A protein surface that mixes charged and oily side chains poses a double problem for a binder. Covering the oily parts is favorable, but charges that lose their surrounding water need new partners in return. The target here, a winged helix-turn-helix transcriptional regulator from Candidatus Bathyarchaeota archaeon, has such a surface.

Target sequence: MEKMSETKVDILELLWVNDGPLNSKQIVDKLGLKPRAANMHLMGLVKNGFIAKNVDNEYTITPSGRVALGFPATDEKLARKILSKTLKEKAFYFYKGIGQPTGITADSLNDFCEKLKTLDTKIIEFHTERGDFEAWVSSLGDLELAKRLKVIRGTNLSGELLRKKTYESVKSRCEELSKAK

Starting minibinder, 94 residues: MKVSKDMSEEELLEFFKKLYPILIKELKEDPKKFEEELEKVLKEMTLEQIQEFREYILFMLKKIEDEKLFKRIFALNRRVRIYYEAALQERANQ

Backbone model:
């Protein structure tokens, strides 16, 4: 029976890993908690501002919660910089291989996210293996997303699974940045 | 199985790919050996490398659908987290 910060950290890490909201039943099932204990921890985490509860009674980690895990929150000024459109020379240029440009570019993180939906997975694999995506988002000033993309590269996923994880990570980050205060 | 504080990013990721399945197997099959091997490998890592390993483990959890496996991998993450917190305090006092 977990009564202290270890269970709360488990909940925070679960919500961070999921990249989206979970309801209390899902949290209970995934962590093997007793429902009453889980609800008490969730109440405390909401009170401390580490998670937020939505209208469907689902929970997400907040920027404060991410800082509590050791991941600094991105402030509003930095978020606006990261989300800004780039100059043409700083846009991301997609290649299918060395010396094989596609003609497709992304001039913002949101534009990049949309392109990931439909690009040939071989393009995504090529750039992922090279670390091109984390290098580019780092150049935008987003060291957090760069770190997340580096972790994805380390999983050795390919094909549609790689696209899915990459897209979901970038989409989730764009949503976080748009909410930065 | 050797880790170095001077490993490049690529070398470190390859090390994590090899280390991770060994630790998951040992956690299930021989908990005492698991604890010994975990401590042995982590003490050779920088604090940053230990956090990178935690992030690798957490991201691997996103693709796990089997409940028993998920809980075991989450337990590995918890053990690394506990070590990191202790190491953070100990190394800050040096």

Each step mutates the template, meaning the best binder so far, and is judged against it. All structures and binding effects are computed rather than measured, and may be mistaken.

## Step 1: Acids in helix 3

What do F59E and K62D do?

Prediction: The modelled interaction gets much weaker, with no reliable binding pose. In the template, K62 rests against target V17 and forms a salt bridge with target D19, which aspartate would probably repel. F59 has no lasting contact, though its replacement may contribute.

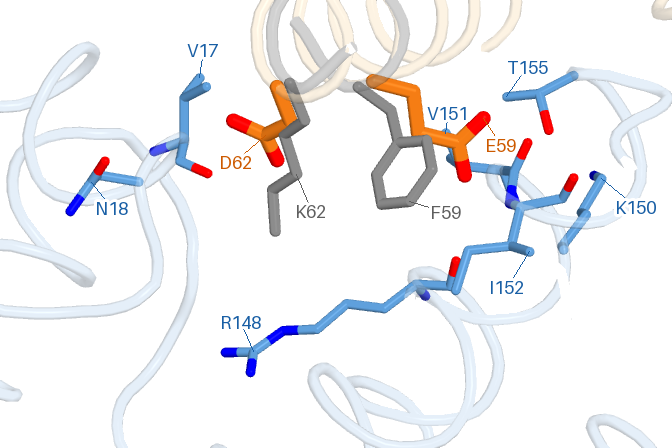
K62D and F59E overlaid on the template pose near target V17 and V151, with old side chains gray, new ones orange and target residues blue. Here and below, any dashes link polar atoms that lie close in one sampled model; only those that persist from model to model count as bonds in the text.

## Step 2: Rearranging arginines

How does the binder fare with R54H in helix 3, plus N77R and R81N in helix 4?

Prediction: The modelled interaction is far weaker, and the binder's placement becomes uncertain. All three original residues engage target E13, and R81 also pairs with target E6 and D10. An arginine at 77 apparently cannot replace that network.

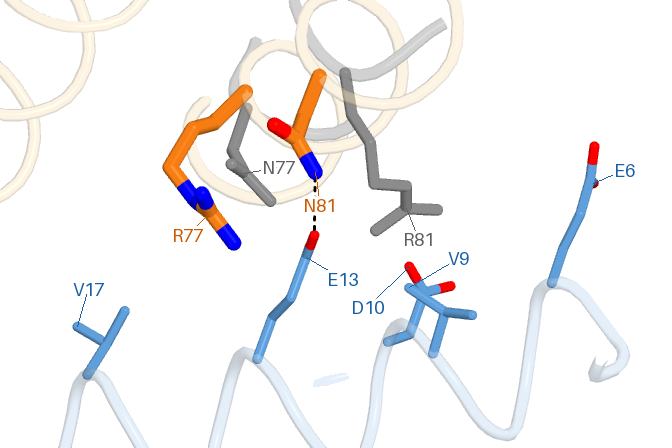
R81N and N77R beside target E6, D10 and E13.

## Step 3: Exchanging rings

What follows from M60Y in helix 3, with K71Y and F74L in helix 4?

Prediction: A much weaker modelled interaction, without a dependable pose. F74 lies against target D10, E13 and L31, while the other two contribute little contact. Leucine may fill that space poorly, or the new tyrosines may be hard to accommodate.

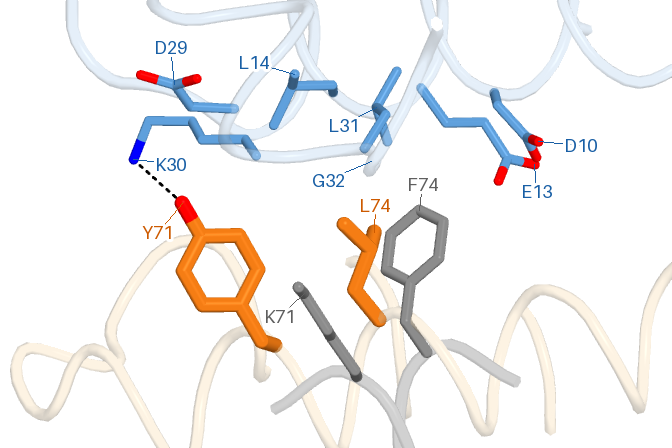
F74L and K71Y near target D10, K30 and L31.

## Step 4: Methionine at 81

What if R81M joins F59Y and L61Q in helix 3?

Prediction: The modelled interaction weakens sharply, and no clear pose emerges. Methionine keeps much of arginine's length but cannot form salt bridges with target E6, D10 and E13. That is a likely cause, although making L61 polar near target V17 could also matter.

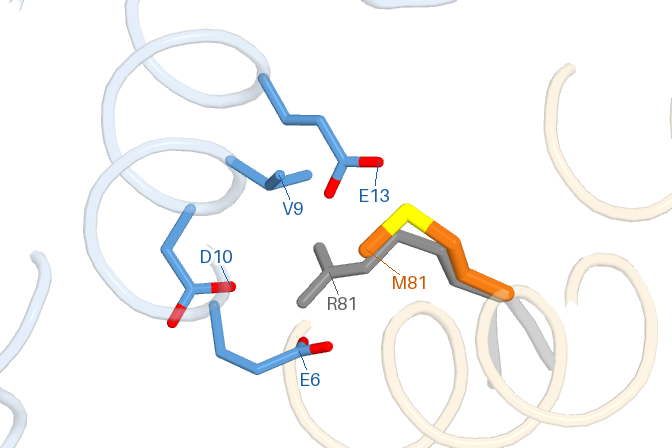
R81M overlaid on the template pose beside target E6, V9, D10 and E13.

## Step 5: Isoleucines and histidine

How do Y56I in helix 3, F74H and R81I perform together?

Prediction: The modelled interaction becomes much weaker, leaving the pose unresolved. Y56 has no regular target partner here. The likelier causes are losing R81's charge beside the target's acids and putting a more polar ring near target L31.

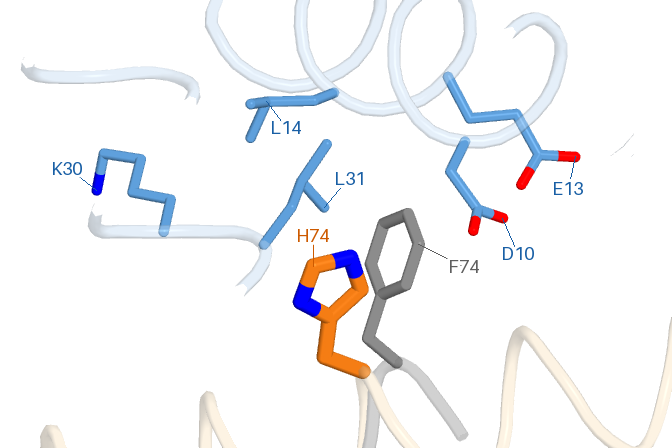
F74H overlaid on the template pose near target D10, E13 and L31.

## Step 6: Replacing glutamates

What comes of E52M and E55R in helix 3, plus F70Y in helix 4?

Prediction: The modelled interaction is about unchanged, so the starting design remains the template. Position 52 stays unengaged, and 55 meets target F71 with either charge. As the pose shifts, Y70 only grazes target L14, where F70 sat closely, but contacts gained with target W16 and V17 may compensate.

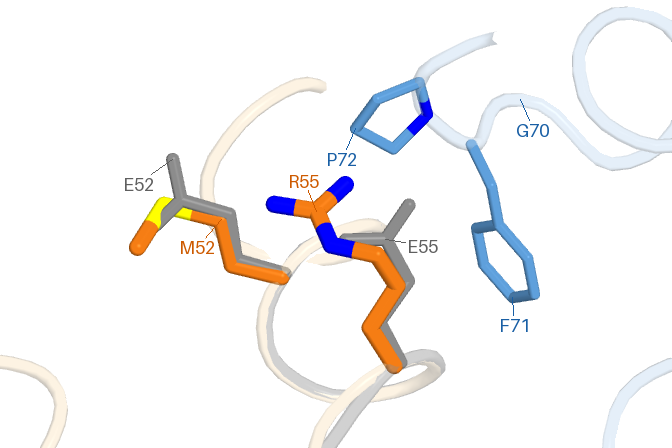
E55R and E52M near target F71, with the old binder overlaid on the new pose.

## Step 7: Basic side chains

What happens with K62R and, in helix 4, E85K?

Prediction: The modelled interaction gets much stronger, and this becomes the template. Unlike E85, K85 forms a salt bridge with target E6. R62 gives up lysine's pairing with target D19 but keeps V17, lies against W16 and hydrogen-bonds to its backbone, despite the like charge of target R66 nearby. The shifted pose also pairs binder E55 with target K181. Either mutation could drive the gain.

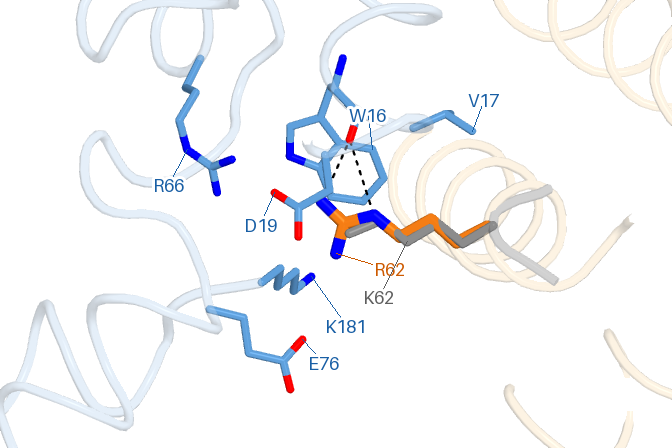
K62R near target W16, V17 and D19, with the old binder overlaid on the new pose.

## Step 8: Size and polarity

What is the effect of F59G and K63L in helix 3, with I82K in helix 4?

Prediction: A far stronger modelled interaction, so all three are kept. L63 nestles against target I152 and K165, where K63 had no stable contact and might have been repelled. G59 loses the ring's contacts with target W16 and K181, while position 82 loses a faint touch on target E6.

Removing the ring may let the binder settle differently. In the new pose, binder K17 reaches target G154, Y56 meets target V151, and E55 switches to target K147.

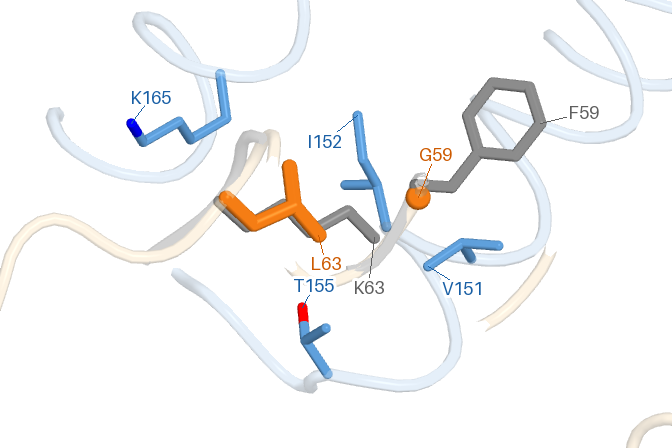
K63L and F59G near target V151, I152 and K165, with the old binder overlaid on the new pose.

## Step 9: A loop and a ring

Where do E65A, in a loop, and F74M lead?

Prediction: The modelled interaction holds roughly steady, and the template stays. Alanine loses salt bridges to target K164 and K165. Methionine keeps target D10 but loses E13, L14 and L31. New contacts with target M1 and G70 may offset these losses.

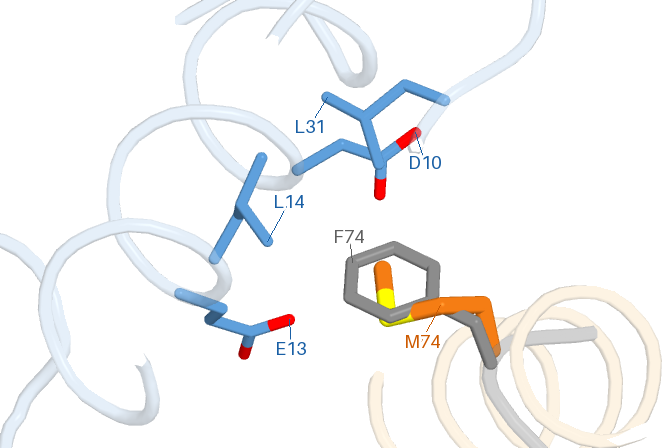
F74M beside target D10, E13, L14 and L31.

## Step 10: Helices 2 and 4

What about E36K and L38I in helix 2, plus A75K in helix 4?

Prediction: The modelled interaction gets stronger, and all three join the template. None of these positions steadily touches the target before or after, so direct contacts do not explain the gain. Elsewhere, binder L13 and Y20 gain contacts along target R153 to T155, while binder M60 loosens its hold.

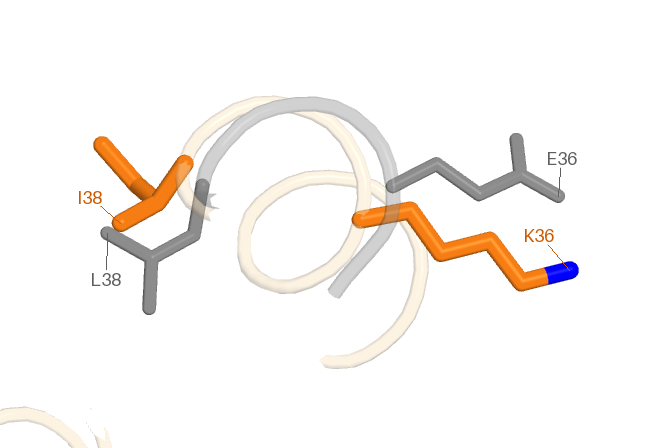
E36K and L38I, with the old binder overlaid on the new pose and no target residue close enough to draw.

## Step 11: Side-chain length

Do E65D and N93Q, at the end of helix 4, make a difference?

Prediction: The modelled interaction is essentially the same, and neither is kept. Aspartate still pairs with target K164 and K165, suggesting that either acid can reach. Position 93 remains unengaged.

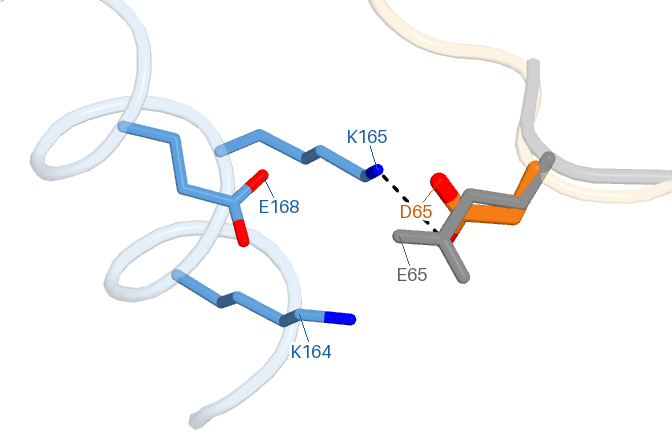
E65D beside target K164, K165 and E168.

## Step 12: Nonpolar swaps

How does the template respond to M60I, L61A and F74M?

Prediction: The modelled interaction stays level, so the template stands. I60 sits closer against target V151, while A61 loses a light touch on target V17. M74 meets target E13 instead of D10, L14 and L31. As in step 9, the ring seems replaceable in this setting.

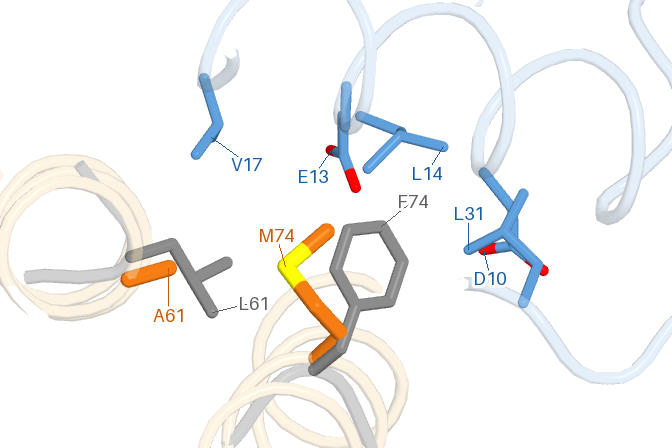
F74M and L61A near target E13, V17 and L31.

## Step 13: Shorter neighbors

What do R54H and E55D bring?

Prediction: No real change in the modelled interaction, or in the choice of template. H54 replaces a salt bridge to target E13 with a hydrogen bond. D55 loses target F71 but still pairs with K147. This tolerance suggests that step 2's loss owed more to positions 77 or 81, although the template differed.

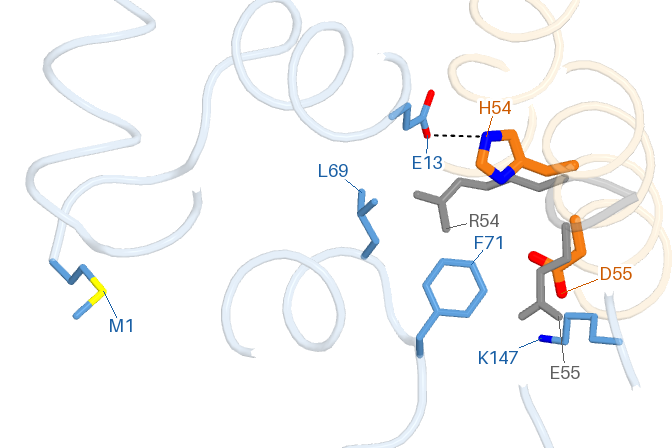
E55D and R54H near target E13, F71 and K147.

## Step 14: Aromatics and a charge reversal

What if R62F accompanies F16W and K17E in helix 1?

Prediction: The modelled interaction gets much weaker, and the mutations are dropped. F62 touches target V17, E168 and S169, but its ring cannot supply arginine's hydrogen bond to the target W16 backbone. E17 gains a salt bridge to target R153, yet binder positions 13, 16, 17 and 56 lose contacts with target G154. Either disruption could be responsible.

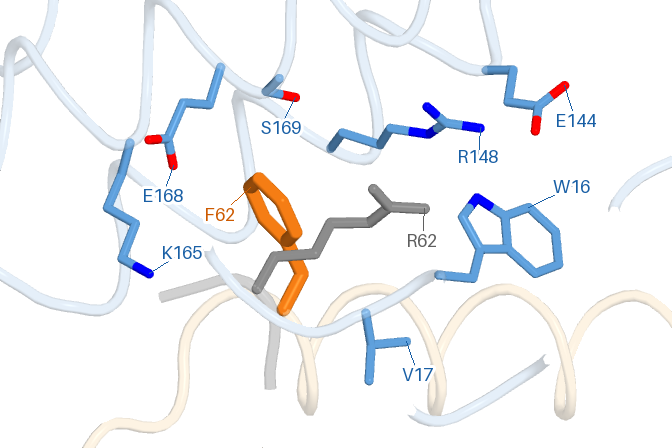
R62F among target W16, V17, R148 and E168.

## Step 15: Alternatives to arginine

How do the loop mutation S8N, R54H and helix 4's R78K play out?

Prediction: The modelled interaction is about as strong as before, and the template is retained. K78 preserves the salt bridge to target D10, suggesting that either positive side chain serves. H54 again hydrogen-bonds to target E13, and position 8 has no lasting contact either way.

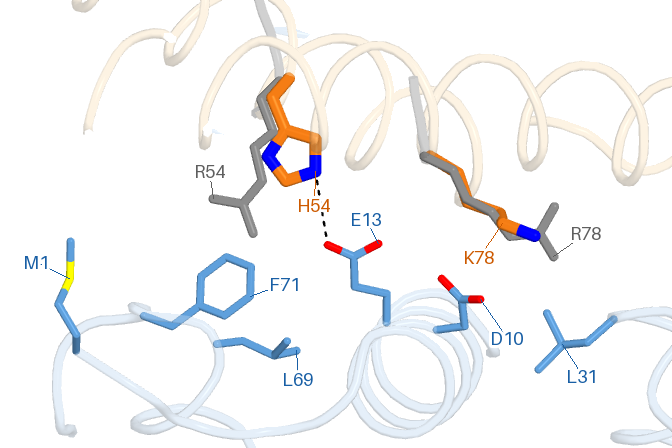
R78K and R54H near target D10 and E13.

## What this target wants

The best design comes from step 10 and carries E36K, L38I, F59G, K62R, K63L, A75K, I82K and E85K. Its modelled interaction is much stronger than the starting binder's.

Final sequence: MKVSKDMSEEELLEFFKKLYPILIKELKEDPKKFEKEIEKVLKEMTLEQIQEFREYILGMLRLIEDEKLFKRIFKLNRRVRKYYKAALQERANQ

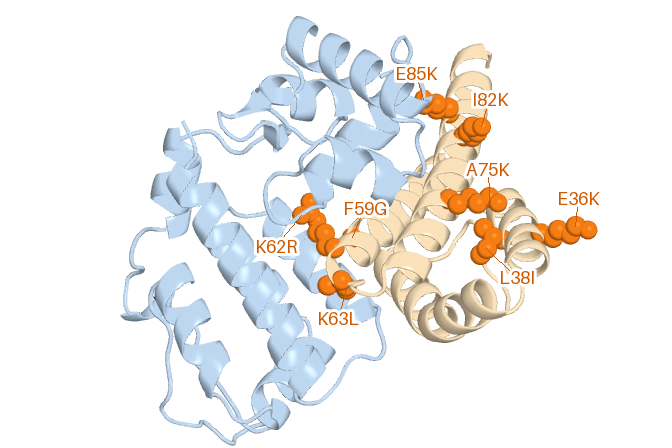
The final complex, with the target pale blue, the binder pale orange and side chains that differ from the start as orange spheres.

The predictions favor positive side chains at binder positions 78, 81 and 85, facing the target's acidic E6, D10 and E13, with hydrogen-bond donors at 54 and 77. Alongside them, nonpolar binder residues L58, F70 and F74 cover target L14, W16, V17 and L31, with methionine tolerated at 74. At binder position 62 they favor arginine, which combines contact with target V17 and a bond to the target backbone.

Across the rest of the site, the favored binder combines a tiny residue at 59 with leucine at 63 against target I152, while its helix 1 and Y56 meet the region around target G154. Acids at binder positions 55 and 65 pair with target lysines, though the one at 65 appears dispensable.

The predictions disfavor combinations that remove binder R81's charge, put an acid or phenylalanine at 62, or place leucine or histidine at 74. Each of these comes with other mutations, so its individual cost remains an inference.